The starting design was a nanobody of 119 residues, set against a bifunctional deaminase-reductase C-terminal domain-containing protein from the bacterial group Candidatus Roizmanbacteria.

Target sequence: MKKILYMAQSANGYIALPDDETPWTDSEWAEYEKKVQEVGNIIIGRRTYDRLTPEGFISIGSPDVVVVTTKDLTPKFPKTHAAHSIEDACAHLSSKGYNECFIGGGSQLNKSALEADLIDEIFLDIEPKIFGKGLPLFAESDINLDLELITIRQTGQNTMQLHWRVLHK

Starting nanobody: EVQLLESGGGLVQPGGSLRLSCAASGRSFSSSHMAWFRQAPGKERELVSEILRDGSTYYADSVKGRFTISRDNSKNTLYLQMNSLKPEDTAVYYCNAKTREGGISVHYWGQGTLVTVSS

Backbone model:
């Protein structure tokens, strides 16, 4: 199963404002929703799951949702699964026969996936914004990995998407 | 977090007009897509009109030419001008904000304002 990290960031490397606002362009919004719909699943943290609304769930194609949390979870949507780790989340989706999984962030979940060597490809939307403060793409880690460029695509008038393969060590 | 408060509902005769307002607080109004929905008794909630953050507007066929959506970003307020009201427009009208938080789509709802169109 191919494990995909999909994130958007400011031009200067932040995935959100400190209050979790993600003021991305409509082109990025459309790309994100389309990619979740294509993959059919998403892996997210508890905080992101708690914010997900019924309308938001439908807009991404009513996918299988795996929530990485150590706390008890009362599912809000059908096809919700609680996993204690990113490894367990990936194992669950693989057991369901998925060819790909969607790692939807944020910084701590991305760090866990990086440290577990559970990222095969990265899609990164570069948004036409600079944040003076924000949340990093990865929470701090000692891991250093090399990337191989697959493609660069302009996705909006001022927006581009970078697509890398992760070179596993 | 966004809080939405609707006002301007009431009782009106067929052919009358009302203007609904929705005051938004708690986050940037200008970065949200805004909408009006309505729910008549015993029916599902339906989209009435939407205004995107770029100012683009959409109307349900049942209200085109009668209703006008607008937004005032300086006042964080959404409006719905309802003209030529019909009995079938009777519903609770809800303000909706579609925002992007934590990389996902998040919808906020007001508590609603009742519009009754009665002869």
């Amino acid at each position: 199963m191919k494990k995909i990290l999909y994130m958007a960031q400011s031009a200067n490397g932040y995935i959100a404002l400190p209050d979790d606002e993600t003021p991305w362009t409509d082109s990025e919004w459309a790309e994100y929703e389309k990619k979740v719909q294509e993959v059919g699943n998403i892996i997210i943290g508890r905080r992101t799951y708690d914010r997900l609304t019924p309308e938001g769930f439908i807009s991404i194609g009513s996918p299988d949702v795996v929530v990485v949390t150590t706390k008890d979870l009362t599912p809000k949507f059908p096809k919700t699964h609680a996993a204690h780790s990113i490894e367990d989340a990936c194992a669950h989706l693989s057991s369901k026969g998925y060819n790909e999984c969607f790692i939807g962030g944020g910084s701590q979940l991305n760090k866990s996936a990086l440290e577990a060597d559970l990222i095969d490809e990265i899609f990164l939307d570069i948004e036409p914004k600079i944040f003076g403060k924000g949340l990093p793409l990865f929470a701090e880690s000692d891991i250093n990995l090399d990337l191989e460029l697959i493609t660069i695509r302009q996705t909006g008038q001022n927006t581009m998407q970078l697509h890398w393969r992760v070179l596993h060590k | 977090e966004v809080q939405l408060l609707e006002s301007g509902g009431g009782l009106v005769q067929p052919g009358g007009s009302l203007r609904l307002s929705c005051a938004a607080s708690g986050r940037s109004f200008s970065s949200s897509h805004m909408a009006w929905f309505r729910q008549a008794p015993g029916k599902e909630r339906e989209l009435v009109s939407e205004i995107l953050r770029d100012g683009s507007t959409y109307y349900a066929d049942s209200v085109k030419g009668r209703f006008t959506i607008s937004r005032d970003n300086s006042k964080n307020t959404l409006y719905l001008q309802m003209n030529s009201l019909k009995p079938e427009d009777t519903a609770v009208y809800y303000c909706n904000a579609k925002t992007r938080e934590g990389g996902i789509s998040v919808h906020y709802w007001g508590q609603g304002t009742l519009v009754t169109v009665s002869s």

Nothing was tested at the bench: all structures and effects on binding came from computation. Residues are numbered sequentially along each chain, without an antibody numbering scheme.

The nanobody sat on a largely acidic surface. Its CDR1 and CDR2 formed salt bridges from Arg27 to target Glu21 and from Arg53 to target Asp26. In CDR3, Lys98 and Arg100 lay against target Trp29 and paired with target Glu33 and Glu28, respectively. The CDR3 backbone hydrogen-bonded to target Asp20 and Thr22, while the binder's Ile104, His107 and framework Trp109 covered a patch extending from target Thr48 to Glu55.

## Step 1: K98E/G102L/I104R/S105T

Given K98E/G102L/I104R/S105T, the variant was expected to bind far less well than the starting design. No reliable pose emerged, so only the old contacts offered clues. Binder Lys98 had paired with target Glu33, where a glutamate would bring repulsion. Binder Ile104 had rested against target Thr48, Arg51 and Leu52, an awkward setting for another arginine. Either could have contributed, as could disturbing the hydrogen bonds of binder Gly102 and Ser105.

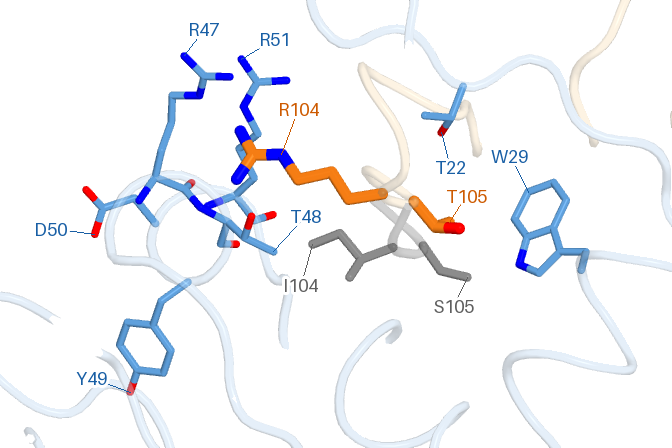
I104R and S105T near target Trp29, Thr48 and Arg51, with the variant laid onto the earlier pose, old side chains in gray, new ones in orange and target residues in blue. Each close-up shows one of several predicted models, with close polar atoms joined by dashes; the text counts only contacts that most of the models share.

## Step 2: S28R/S31H/E101L/G103P

For S28R/S31H/E101L/G103P, the predicted binding verdict was favorable, and this variant became the current lead. In CDR1, Ser28 had only grazed target Glu21, whereas Arg28 formed salt bridges with both Asp19 and Glu21. Binder His31 kept the serine's hydrogen bond to Glu21 and added packing against target Pro23.

In CDR3, Leu101 gave up the glutamate's salt bridge to target Arg51 and its backbone bond to Thr22, and leaned on Glu21 instead. Binder Pro103 traded a backbone bond to Thr22 for contact with target Tyr32, Thr48 and Gly104. Better charge pairing and more nonpolar contact probably outweighed the lost bonds, though this step could not apportion the credit.

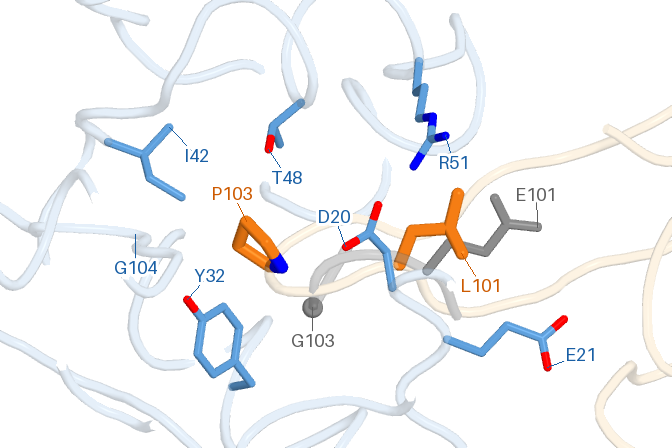
G103P and E101L with target Glu21, Tyr32, Thr48, Arg51 and Gly104.

## Step 3: H31S/H33D/R53Y/G102I

With H31S/H33D/R53Y/G102I, predicted affinity fell far below that of the current lead, and the complex could not be modelled with confidence. Binder His33 and Arg53 had both engaged target Asp26 and Trp29. Adding an aspartate while removing the arginine plausibly made that region repulsive, but the changes at binder positions 31 and 102 could not be judged separately.

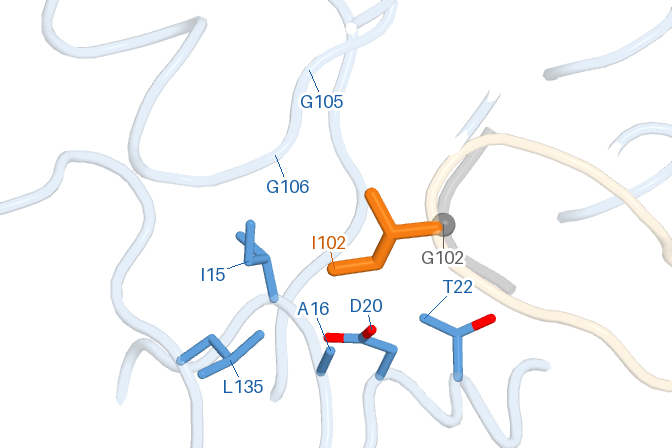
G102I with target Ala16, Asp20 and Thr22.

## Step 4: T99D/P103S

As a variant of the current lead, T99D/P103S was predicted to be a much weaker binder, with no dependable placement on the target. Binder Thr99 had only brushed target Glu21 and Trp29, but an aspartate would add negative charge near an acidic surface. A serine at binder position 103 would also lack the proline's rigidity and the ring that met target Tyr32.

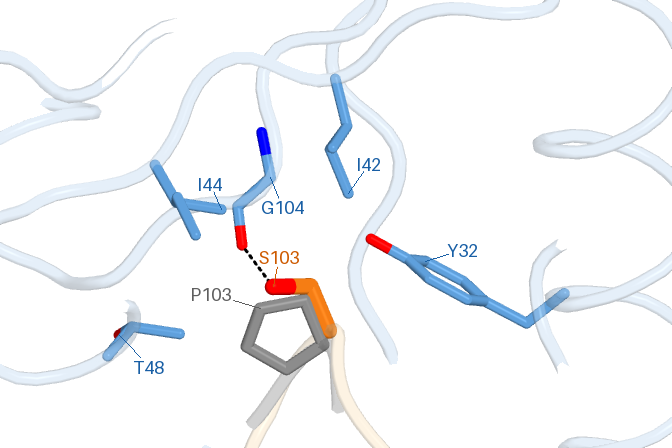
P103S with target Tyr32, Thr48 and Gly104.

## Step 5: R53N/R100A

Given R53N/R100A, the variant was expected to fall well short of the current lead, and its pose was uncertain. The binder's two arginines had paired with target Asp26 and Glu28, and both had lain against Trp29. Arginine offers a charged tip on a long stalk that can cover an aromatic ring, a combination neither asparagine nor alanine supplies.

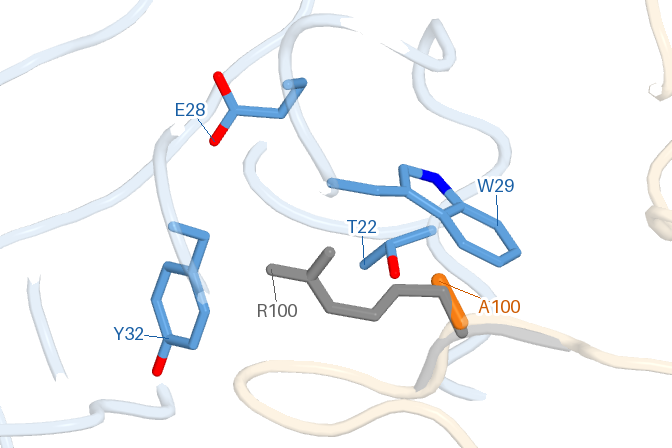
R100A with target Thr22, Glu28, Trp29 and Tyr32.

## Step 6: R28Q/R100L

The computed verdict on R28Q/R100L was strongly unfavorable, with no trustworthy pose. Glutamine could not reproduce the salt bridges from binder Arg28 to target Asp19 and Glu21. Leucine might still cover target Trp29, but could not pair with Glu28 as binder Arg100 had. The loss of positive charge was a likely cause.

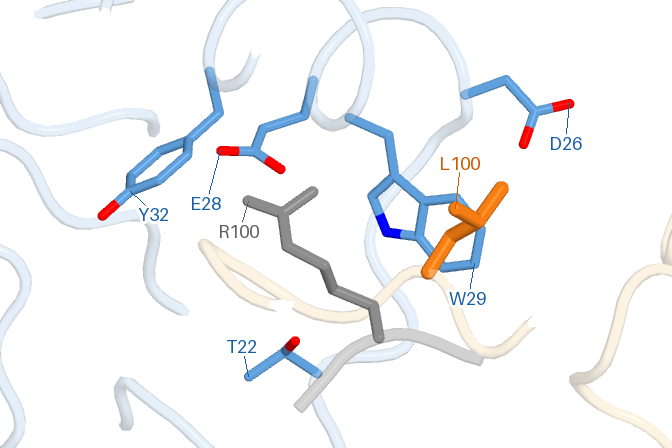
R100L near target Thr22, Glu28 and Trp29, with the variant laid onto the earlier pose.

## Step 7: H31S

With H31S alone, modelled affinity fell relative to the current lead. The restored serine still hydrogen-bonded to target Glu21 but no longer packed against Pro23. Elsewhere, binder Arg27 lost its bond to the backbone of target Asp19 and binder Arg53 left target Trp29, although some new packing appeared. The comparison suggested that histidine's ring earned its place by covering Pro23.

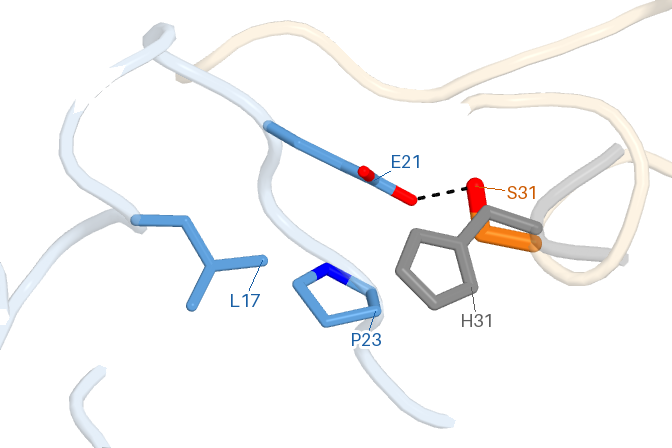
H31S with target Leu17, Glu21 and Pro23.

## Step 8: R27K/R100L

As a variant of the current lead, R27K/R100L was a far weaker binder in the prediction and found no convincing pose. Binder Arg27 had held target Asp19 and Glu21, and lysine would keep its charge but offer fewer hydrogen-bonding options. Leucine again removed the charge of binder Arg100. That recurring loss was suspicious, though it had not been tested alone.

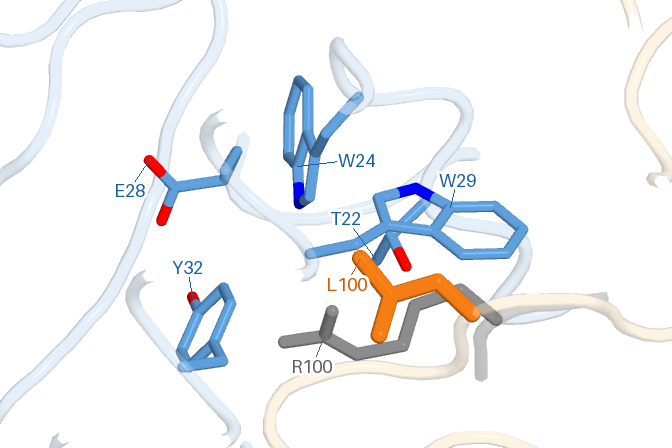
R100L with target Thr22, Trp24, Glu28 and Trp29.

## Step 9: G102V

Given G102V, the variant was expected to surpass the current lead in binding, and it took over that role. The binder's glycine had offered only a backbone hydrogen bond to target Thr22. Valine packed against target Ala16, Asp20 and Thr22 and made a backbone bond with Asp20, apparently filling space that glycine had left empty. Binder Lys98 and Arg100 also gained salt bridges to target Glu33, while Arg100 left target Tyr32 and binder Arg27 lost its salt bridge to target Asp19.

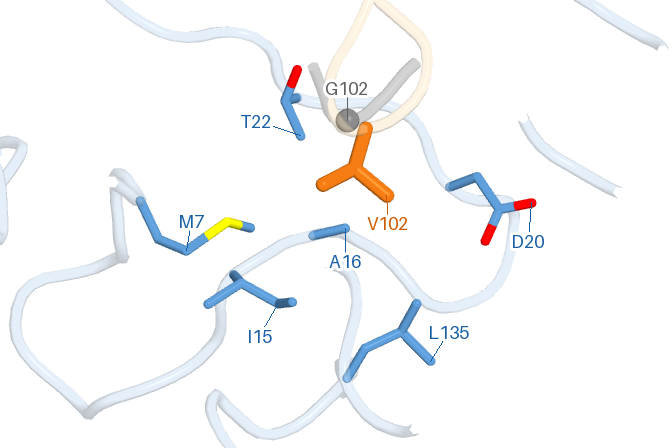
G102V with target Ile15, Ala16, Asp20 and Thr22.

## Step 10: L101D/I104T

For L101D/I104T, the predicted binding verdict was sharply unfavorable, and no credible complex formed. Binder Leu101 had lain against target Asp20, Glu21 and Arg51, so an aspartate would face acids as well as a possible partner. Threonine would give binder position 104 less nonpolar surface for target Thr48 and Leu52. Both substitutions made packing positions more polar, which probably cost the design.

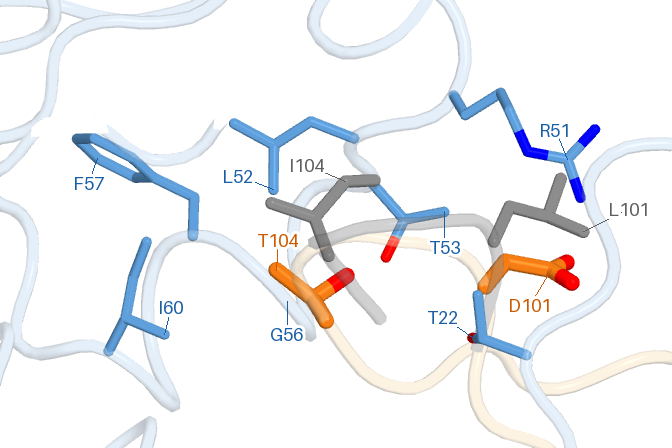
I104T and L101D with target Thr22, Arg51 and Leu52.

## Step 11: K98R/R100Y

With K98R/R100Y, predicted affinity dropped below that of the current lead. Binder Arg98 kept the salt bridge to target Glu33 but lost contact with Trp29. Binder Tyr100 retained the backbone bond to target Thr22 and the packing on Trp29, but lost the salt bridge to Glu33 and the bond to Trp29's backbone. An aromatic ring seemed to replace only part of what arginine had done.

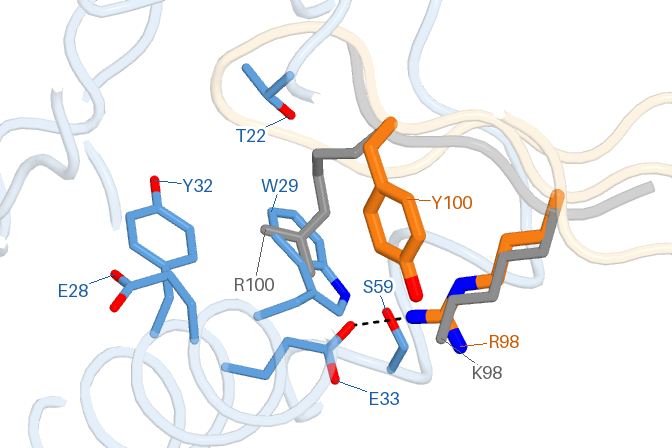
R100Y and K98R with target Thr22, Trp29 and Glu33.

## Step 12: H33R/R100S/S105A/H107N

As a variant of the current lead, H33R/R100S/S105A/H107N was computed to bind much more weakly, and its placement was unresolved. Binder Arg100 and Ser105 had both engaged target Glu33, and their replacements could not preserve both interactions. The binder also lost the histidine rings that had touched target Trp29 and Glu55. No single cause could be picked out.

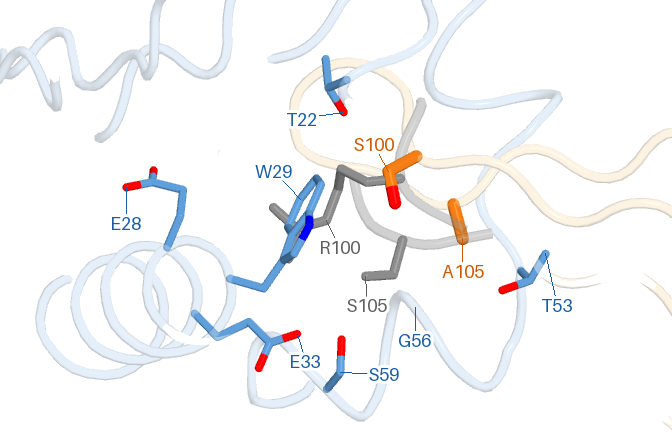
R100S and S105A with target Thr22, Trp29 and Glu33.

## Step 13: L52K/H107F

Given L52K/H107F, the variant was expected to outdo the current lead in binding, and it was carried forward. Binder Phe107 kept the backbone bond to target Thr53 and extended the histidine's packing from Glu55 to Gly56, where the absence of a side chain leaves room for a ring. Binder Lys52, like the leucine, scarcely reached target Asp26, though its charge may have helped at a distance. The contacts changed too little to explain the gain fully.

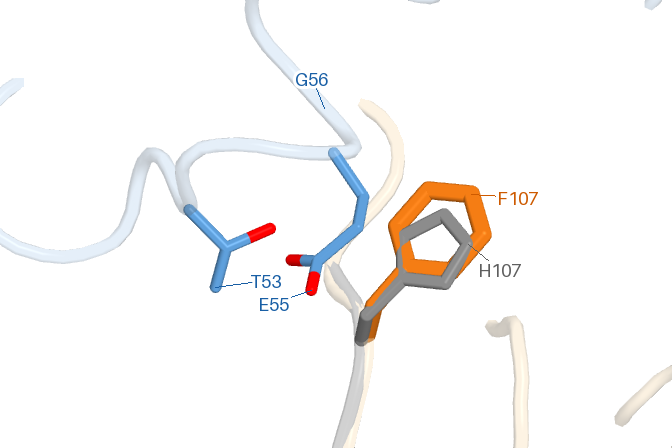
H107F with target Thr53, Glu55 and Gly56.

## Step 14: K98R

For K98R alone, the predicted binding verdict was neutral, and the current lead kept its lysine. Binder Arg98 lay against target Trp29 and paired with Glu33 just as lysine had, with small gains and losses nearby. Either long, positive side chain appeared to serve.

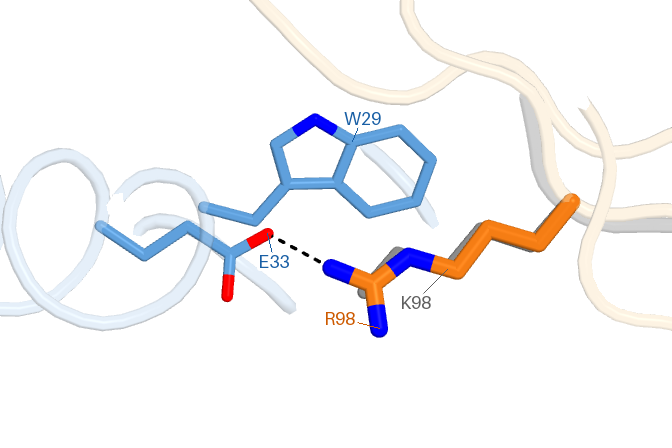
K98R with target Trp29 and Glu33.

## Step 15: R27S/R28Y/V102L/P103L

With R27S/R28Y/V102L/P103L, modelled affinity fell steeply from that of the current lead. The binder's CDR1 lost its salt bridges to target Asp19 and Glu21, as Ser27 hardly reached them and Tyr28 merely leaned on Glu21. Binder Leu102 lost contact with target Ala16 but reached Gly106, while binder Leu103 left target Thr48 and reached Met7 and Gly105. The new packing evidently did not compensate, and the missing charges were a plausible, though unisolated, cause.

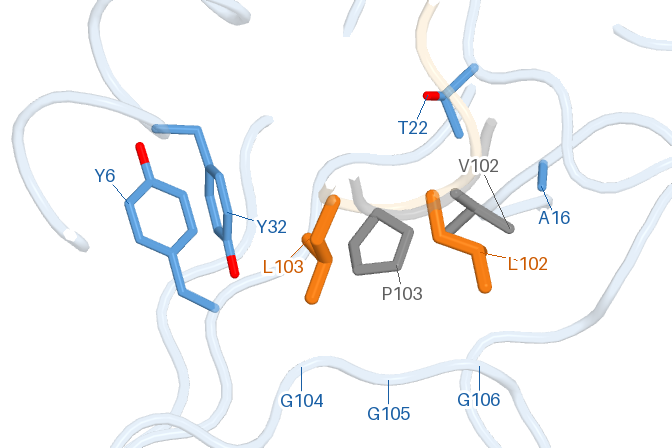
V102L and P103L with target Ala16, Thr22, Tyr32 and Gly104 to Gly106.

## Step 16: R53L

As a variant of the current lead, R53L was predicted to be a weaker binder. Binder Arg53 had bonded to the backbone of target Trp24, paired with Asp26 and covered Trp29, whereas leucine only touched Pro23. Binder Arg100 also switched from target Glu33 to Glu28, and binder Ser105 lost its bond to Glu33. Nonpolar bulk alone seemed insufficient at this site.

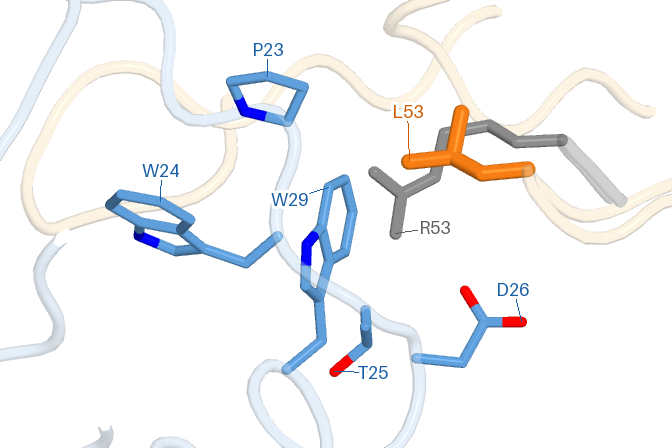
R53L with target Pro23, Trp24, Asp26 and Trp29.

## Step 17: K98R/R100Y

Given K98R/R100Y, now on the background containing Lys52 and Phe107, the variant was expected to fall short of the current lead. Binder Tyr100 again packed on target Trp29 without pairing with Glu33. Binder His33, Arg53 and Arg98 all lost contact with Trp29, although binder Lys52 gained a salt bridge to target Asp26. Because K98R alone had been neutral on this background, the drop pointed to R100Y.

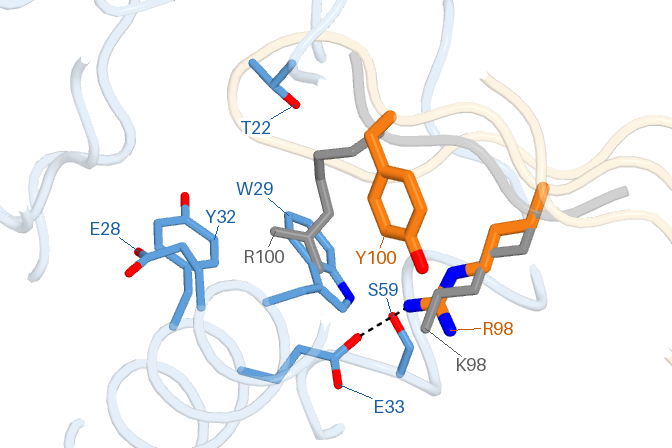
R100Y and K98R with target Glu28, Trp29, Tyr32 and Glu33.

## The final design

The best design came from step 13 and carried S28R/S31H/L52K/E101L/G102V/G103P/H107F. It was predicted to bind far better than the start, with a confidently modelled interface.

Final nanobody: EVQLLESGGGLVQPGGSLRLSCAASGRRFSHSHMAWFRQAPGKERELVSEIKRDGSTYYADSVKGRFTISRDNSKNTLYLQMNSLKPEDTAVYYCNAKTRLVPISVFYWGQGTLVTVSS

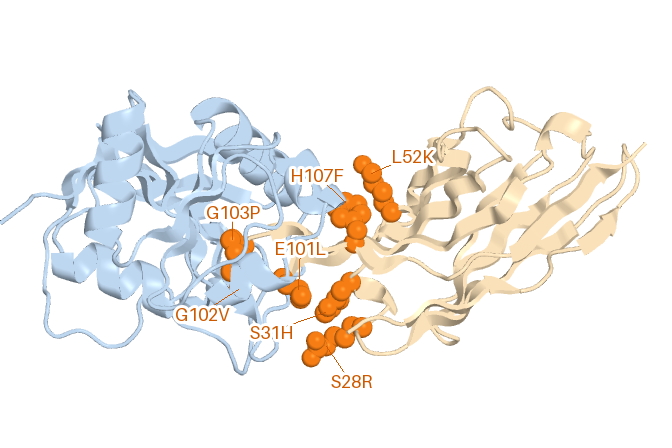
The whole final complex, with the target in pale blue, the binder in pale orange and side chains that differ from the start as orange spheres.

## What this target wants

The predictions favored positive charge facing the target's acids: binder Arg27 and Arg28 at target Asp19 and Glu21, binder Arg53 at target Asp26, and binder Arg100 with Lys98 or Arg98 at target Glu33. Binder residues 53, 98 and 100 also joined His33 in covering target Trp29, so length appeared to matter alongside charge.

They also favored close packing, most clearly binder His31 against target Pro23 and binder Val102 against target Ala16. Leu101, Pro103, Ile104 and Phe107 completed a largely nonpolar stretch of CDR3 whose backbone still hydrogen-bonded to the target, though their individual contributions were not isolated.

The predictions argued against removing the interface arginines, especially at binder positions 53 and 100, and against shrinking His31 to serine. Variants that added acidic residues or made the CDR3 packing positions polar also fared badly, although those changes always came in combination.